Replacements in a minibinder against a Bacillus helix-turn-helix protein

The target is a helix-turn-helix protein from Bacillus, or possibly one domain of it. The site addressed combines hydrophobic helical surfaces, charged side chains and flanking loops.

Target sequence: MIDIEKYLVERIAERCKKLRLDLGIPMEKISDKSAVSRIENMKIPKSGNFITETVVMDYVNLFDKSLEEIIFGGWANAQVPF

Starting binder, an 84-residue design with three helices: DDDDEEDIEALIFELFREAAEEFIEENPDEDDPEDLGRAVLRKIRRRFGDDDDDDDDGDLGRFLIRILAIVAARVLAERRRRRR

Backbone model:
């Protein structure tokens, strides 16, 4: 039995981190440094807002990737998303 | 087993689409993307053998619901635009 929740979160974190490292830019160039670190390193606080739409959209806008591609993977662009 | 990571993620995307269609049909007046995100995660959990669907309070589950809600908001807005 696969831990699907961990798998998906790790894949999202890996994709976000790879995008940033491929450009060679620091976290604060994308969005709030703490928020970027939470996504890329799977830091899930016990309470409060740890992921915001703003941070995810900052990745989308900076790297010219679709939101679906970041969340579901690169194959999602080959499908009709909606 | 053997398949590469794309097979699992492709299945997850299909589950998202199915859950979104079902959610919109069952809740035509509802536009809360977090509720759709929860429905998607529930469908994912059931597909992969987890039949305990009332505990979405794990840290990873909360992460996923928030992320899925972002996509869900766009889907709900798009579906409303098409239906008028």
């Amino acid at each position: 039995m696969i831990d699907i929740e961990k798998y998906l979160v790790e894949r999202i974190a890996e994709r976000c981190k790879k995008l940033r490292l491929d450009l060679g830019i620091p976290m604060e160039k994308i969005s709030d440094k703490s928020a970027v670190s939470r996504i890329e390193n799977m830091k899930i606080p016990k309470s409060g807002n740890f992921i915001t739409e703003t941070v995810v959209m900052d990745y989308v806008n900076l790297f010219d990737k679709s939101l679906e591609e970041i969340i579901f993977g690169g194959w999602a662009n080959a499908q009709v998303p909606f | 087993d053997d398949d590469d990571e794309e097979d699992i993620e492709a299945l997850i995307f299909e589950l998202f689409r199915e859950a979104a269609e079902e959610f919109i049909e069952e809740n035509p007046d509802e536009d809360d993307p977090e509720d759709l995100g929860r429905a998607v995660l529930r469908k994912i959990r059931r597909r992969f053998g987890d039949d305990d669907d009332d505990d979405d309070d794990g840290d990873l589950g909360r992460f996923l619901i928030r992320i899925l809600a972002i996509v869900a908001a766009r889907v709900l807005a798009e579906r409303r635009r098409r239906r008028r």

All structures and binding effects described here are computed; none is measured. Each variant is built from and compared with the reference, the best design up to that point. Replacements are always in the binder.

1. Replacing with I67L and I70R in helix 3 is predicted to outperform the starting design. Leu67 keeps target Ile71 and trades Ile51 for Ile12, Glu53 and Val56. Where Ile70 only lay against target Glu53, Arg70 forms a salt bridge, plausibly a better match for an acid, and also reaches Met57. Both are carried forward.

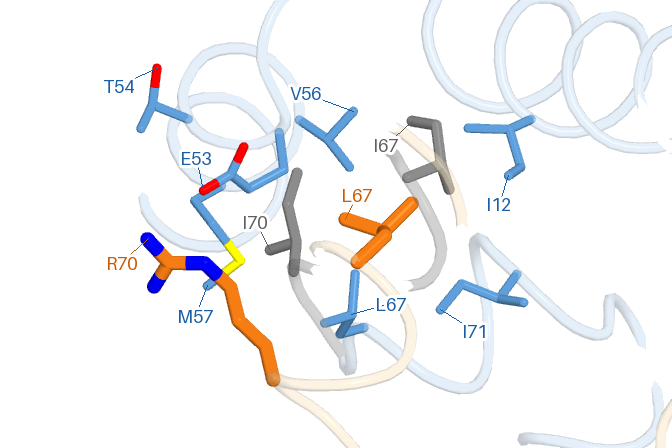
I67L and I70R near target Glu53, Val56, Met57 and Ile71, with old side chains gray, new ones orange and target residues blue. Each close-up shows one of several predicted models, with close polar atoms joined by dashes; the text goes by what most predictions agree on, which may be fewer bonds.

2. In this binder, E5N (helix 1) with D59P (helix 3) boosts predicted binding. Asn5 gives up a salt bridge to target Arg11 but hydrogen-bonds to Tyr7. Pro59 adds target Pro45 to the existing Phe50 contact, and binder Arg62 gains hydrogen bonds to target Gly48 and Asn49. Proline may suit this largely nonpolar loop better than aspartate. Both are kept.

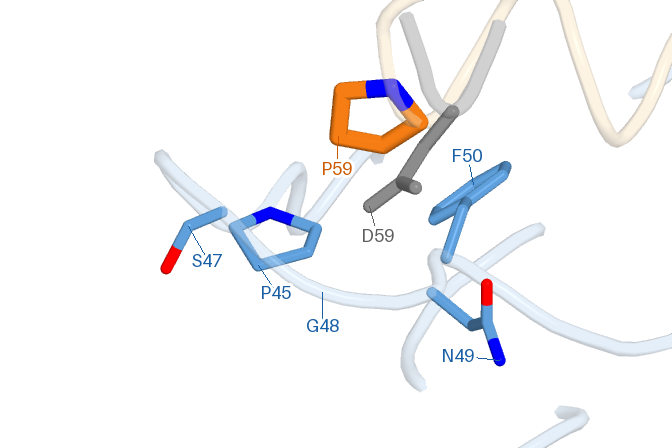
D59P beside target Pro45, Gly48, Asn49 and Phe50.

3. If L64P and R79G are made in helix 3, binding is likely to be far poorer. Leu64 rests on target Glu5, Leu8 and Val9, and Arg79 on Phe82, but the variant cannot be placed reliably. Proline and glycine both tend to destabilize helices, a probable cause.

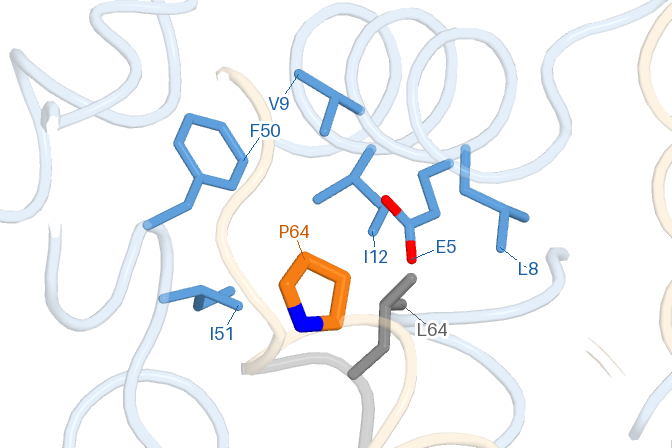
L64P with target Glu5, Leu8 and Val9.

4. The pair E9Y (helix 1) and V75L (helix 3) is predicted to underperform the reference. Tyr9 adds packing on target Leu8 and Trp75, but the glutamate's salt bridges to Arg11 and Arg15 give way to a hydrogen bond with Arg15. Leu75 loses target Phe82. The extra packing apparently does not repay these losses.

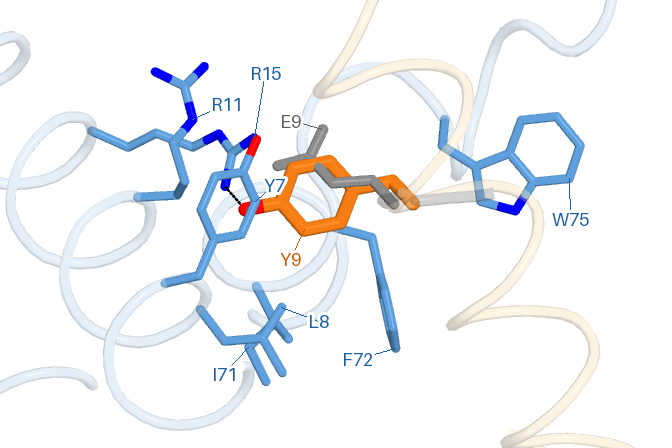
E9Y among target Leu8, Arg11, Arg15 and Trp75.

5. Together, F63S and R70K in helix 3 reduce predicted binding. Phe63 spans target Val9, Phe50 through Glu53, and Val56, whereas the small Ser63 reaches only Ile51, hydrogen-bonding to its backbone. Lys70 keeps the arginine's packing but not its salt bridge to target Glu53. Either loss could be responsible.

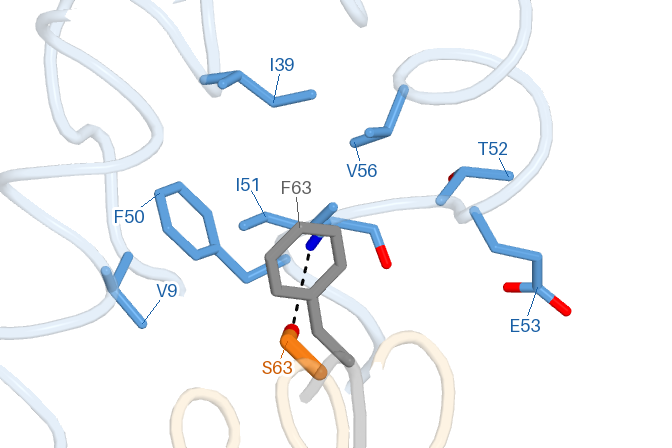
F63S with target Val9, Phe50, Ile51 and Val56.

6. With I12T (helix 1) and F48H (helix 2), binding is expected to be poorer. Thr12 retains target Leu8 and Phe72 but loses Ile4, while His48 retains Ile4 but loses Ile2. Both side chains are smaller and more polar, and probably cover this hydrophobic patch less well.

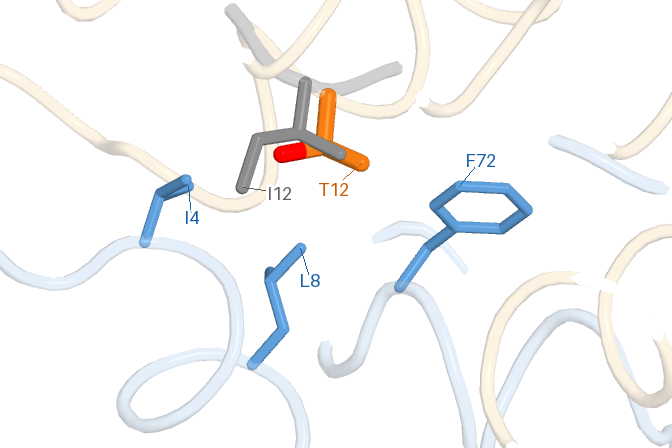
I12T facing target Ile4, Leu8 and Phe72.

7. The helix 3 replacements P59E and F63L fall far below the reference in predicted binding. The pose moves: Glu59 leaves target Pro45 and Phe50 and hydrogen-bonds to the backbone of Glu53, near a like charge. Leu63 contacts target Val56, Met57 and Leu67, abandoning Val9 and Phe50. Together they seem to unseat the helix from the target loop.

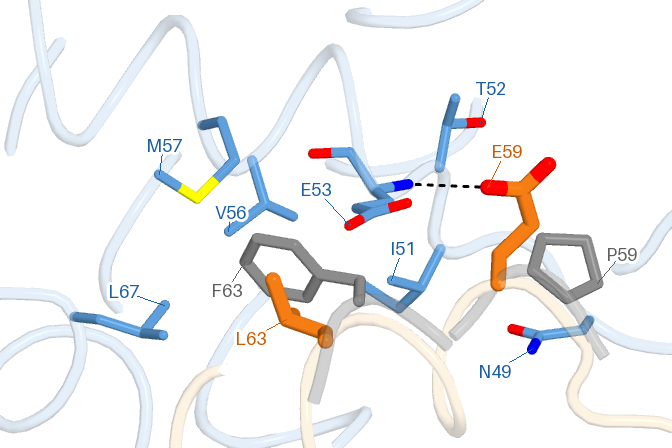
P59E and F63L near target Ile51, Glu53, Val56 and Met57, with the old binder laid onto the new pose.

8. Here, I8T (helix 1) with R70D (helix 3) sharply reduces predicted binding. The binder repositions, although Thr8 still meets target Tyr7. Asp70 holds none of the arginine's contacts with target Glu53, Met57 and Leu67. Repulsion from Glu53 is a plausible explanation.

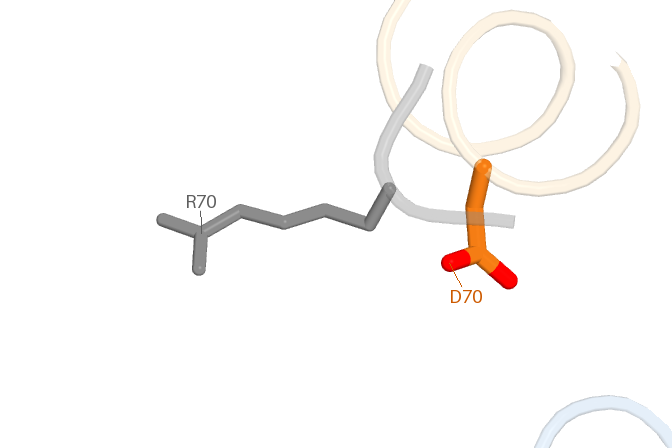
R70D, with the old binder laid onto the new pose and no target residue near enough to draw.

9. If L60Y and L68P are made in helix 3, binding is likely to be much poorer. No dependable complex emerges. Leu60 nestles among target Glu5, Lys6, Val9, Ile44 and Phe50, where tyrosine may be too large. Leu68 only grazes the target, but proline there could break the helix.

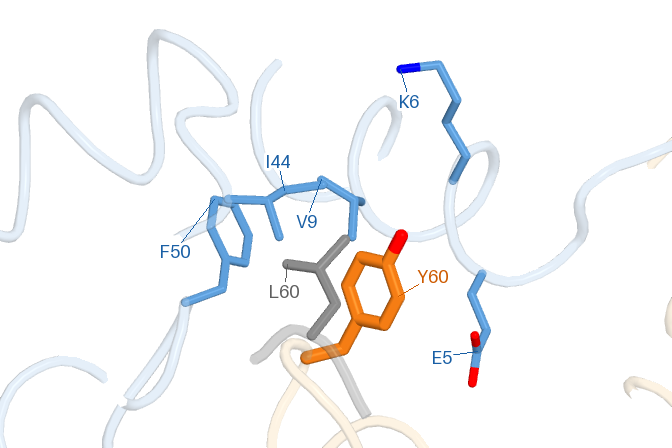
L60Y with target Lys6, Val9, Ile44 and Phe50.

10. The pair A10R (helix 1) and D50N (the loop after helix 2) is predicted to outperform the reference. Arg10, like the alanine, rests on target Trp75. Asp50 has no stable partner, whereas Asn50 packs against target Ile4 and hydrogen-bonds to the backbone of Ile2 and Ile4. A neutral amide, able to donate as well as accept hydrogen bonds, may suit this acidic stretch. Both are carried forward.

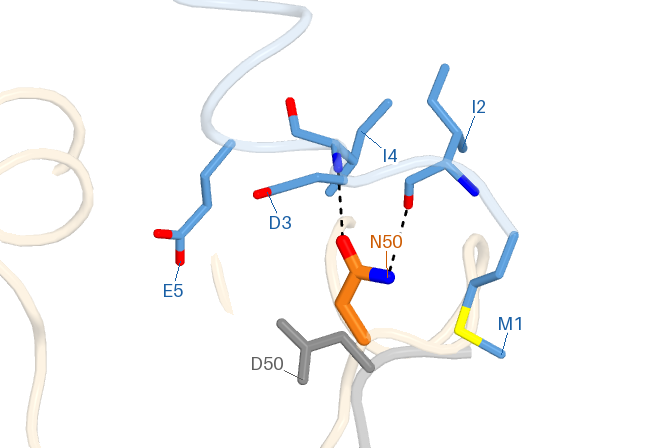
D50N beside target Ile2, Asp3, Ile4 and Glu5.

11. In this binder, N5Y (helix 1) with R66N (helix 3) reduces predicted binding. Tyr5 loses the asparagine's hydrogen bond to target Tyr7 and its contact with Arg11, perhaps through excess bulk. Asn66 still touches target Glu53 but offers no opposite charge. Binder Arg62 also loses its hydrogen bonds to target Gly48 and Asn49.

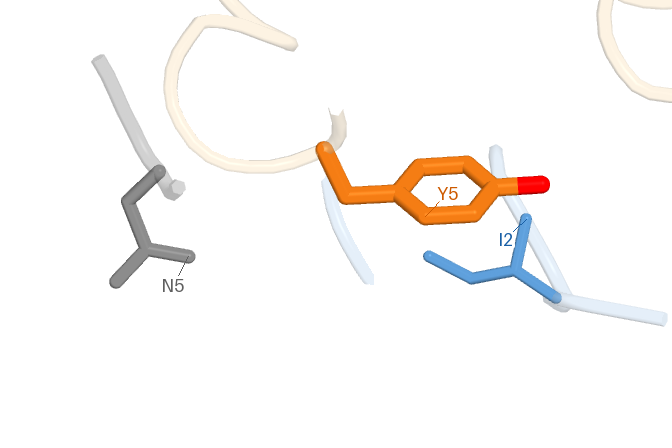
N5Y and target Ile2, with the old binder laid onto the new pose.

12. With G61R and V71N in helix 3, binding is expected to be poorer. Arg61 gains a salt bridge to target Glu5, which the glycine scarcely meets, but binder Leu60 loses contact with that residue. Asn71 keeps the valine's neighbors, target Leu67 and Glu68. Placing an amide against a leucine may offset the new charge pair.

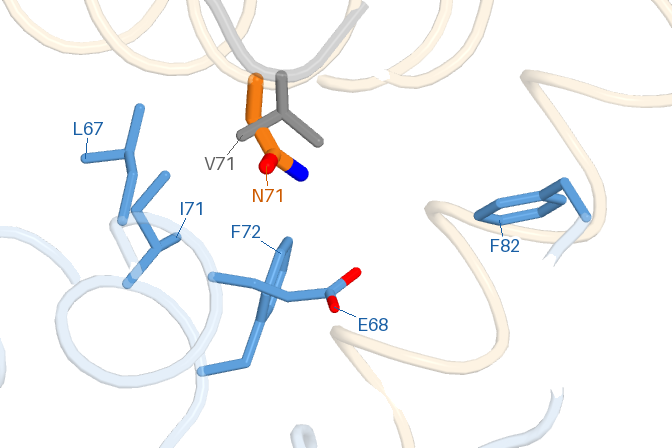
V71N near target Leu67, Glu68 and Phe72.

13. The helix 1 replacements E9D and F13Y are predicted to underperform the reference. Asp9 preserves the salt bridges to target Arg11 and Arg15 and hydrogen-bonds to Tyr7, but no longer packs on Arg11 or Phe72, presumably because it is shorter. Tyr13 stays on target Phe72, Trp75 and Ala76, exchanging Val80 and Phe82 for Gln79.

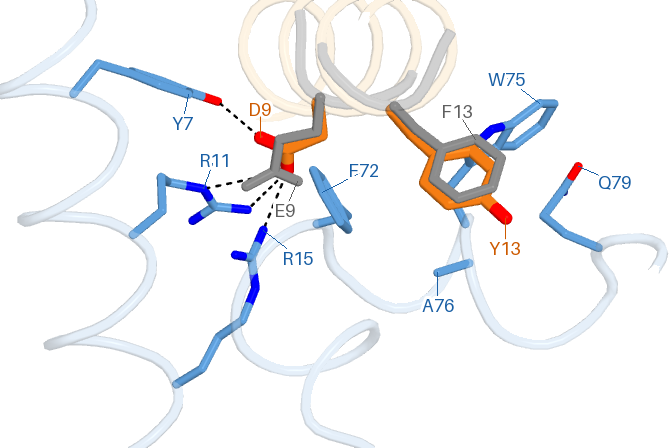
E9D and F13Y with target Arg11, Arg15, Phe72, Trp75 and Gln79.

14. Combined, R17F (helix 1) and G49V (the loop after helix 2) reduce predicted binding. Phe17 reaches target Val80 and Phe82, where the arginine has no lasting contact. Val49, like the glycine, only brushes the target, but binder Asn50 loses its hydrogen bonds to the backbone of target Ile2 and Ile4. The loop may need glycine's flexibility to position it.

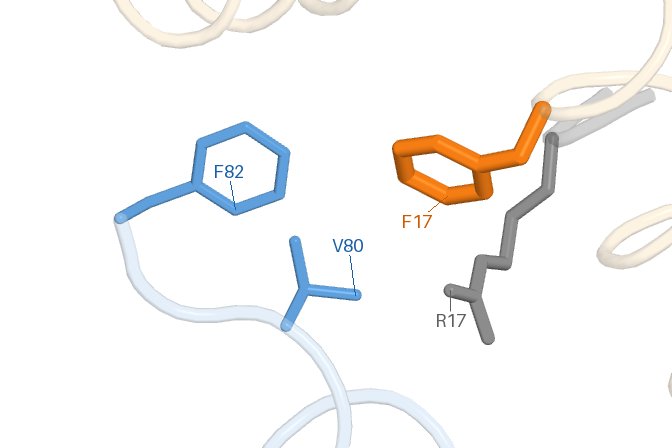
R17F beside target Val80 and Phe82.

15. If P59I and L64M are made in helix 3, binding is likely to be far poorer. In an altered pose, Ile59 trades target Pro45 for Ile44 and forms a backbone hydrogen bond with Phe50. Met64 loses target Glu5 and Val9 and only skims Leu8. Proline's rigidity, leucine's branched shape or both may help seat this helix.

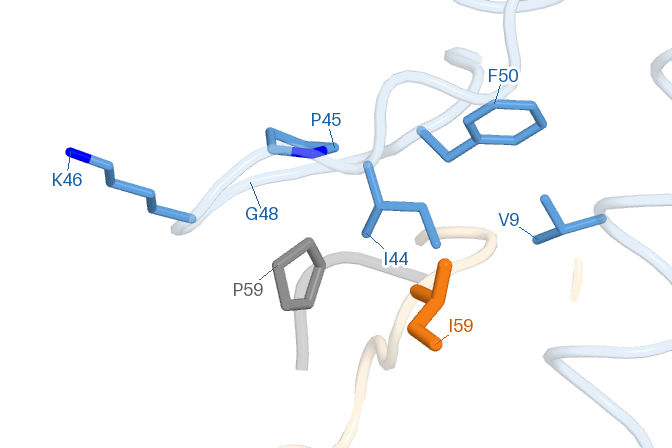
P59I near target Ile44, Pro45 and Phe50.

16. The helix 1 pair F13Y and F16T is predicted to outperform the reference, and both are kept. Tyr13 holds target Phe72 and Trp75, trading Ala76, Val80 and Phe82 for Gln79. Thr16 loses target Phe82 and hardly reaches Phe72, which binder Val71 now contacts. These changes do not readily explain the gain. F13Y also appears in variant 13, so its partner replacement evidently matters.

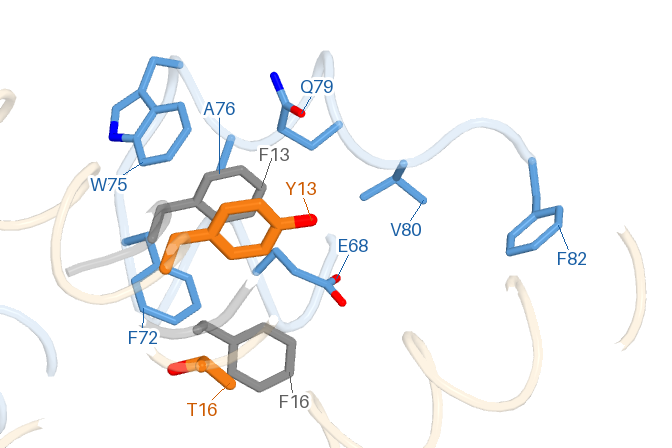
F13Y and F16T with target Phe72, Trp75, Gln79 and Phe82.

17. In this binder, L41A (helix 2) with L64F (helix 3) greatly reduces predicted binding. Ala41 loses the leucine's contact with target Glu5. Phe64 keeps target Glu5 and Leu8 but loses Val9, and binder Gly61 no longer hydrogen-bonds through its backbone to target Glu5. The ring may fit poorly here, and alanine may leave a gap.

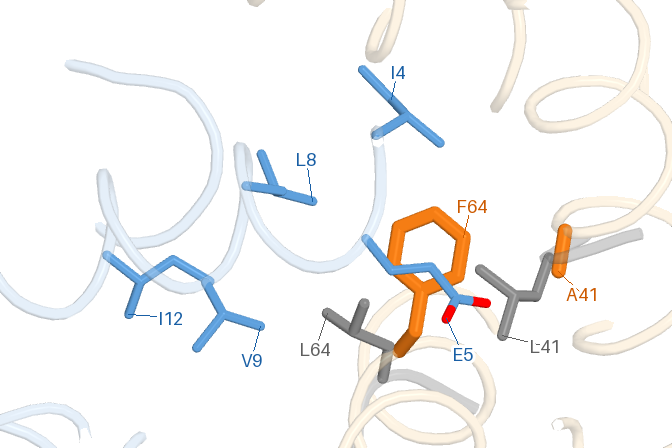
L41A and L64F near target Glu5, Leu8 and Val9.

The best design overall is variant 16, carrying E5N, A10R, F13Y, F16T, D50N, D59P, I67L and I70R. It is predicted to bind far better than the start, with a confidently modelled interface.

Final sequence: DDDDNEDIERLIYELTREAAEEFIEENPDEDDPEDLGRAVLRKIRRRFGNDDDDDDDGPLGRFLIRLLARVAARVLAERRRRRR

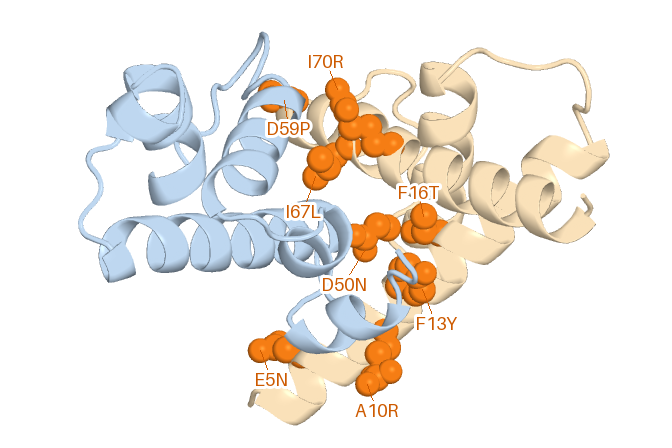
The whole final complex, with the target pale blue, the binder pale orange and side chains that differ from the start as orange spheres.

The predictions favor a hydrophobic center with matched polar edges, although paired replacements leave individual contributions uncertain. In helix 3, binder Pro59, Leu60, Phe63, Leu64 and Leu67 cover target Leu8, Val9, Pro45, Phe50, Val56 and Ile71. Binder Ile12 and Phe48 cover target Ile4, and an aromatic residue at binder position 13 lies against target Phe72 and Trp75. At the edges, the preferred pairings are binder Glu9 with target Arg11 and Arg15, binder Arg70 with target Glu53, binder Asn5 with target Tyr7, and binder Asn50, preceded by glycine, with the target's N-terminal backbone. The predictions disfavor proline within the body of helix 3, acids near target Glu53, smaller or polar residues at binder positions 12, 48 and 63, and bulkier or differently shaped substitutes for binder Leu60 and Leu64.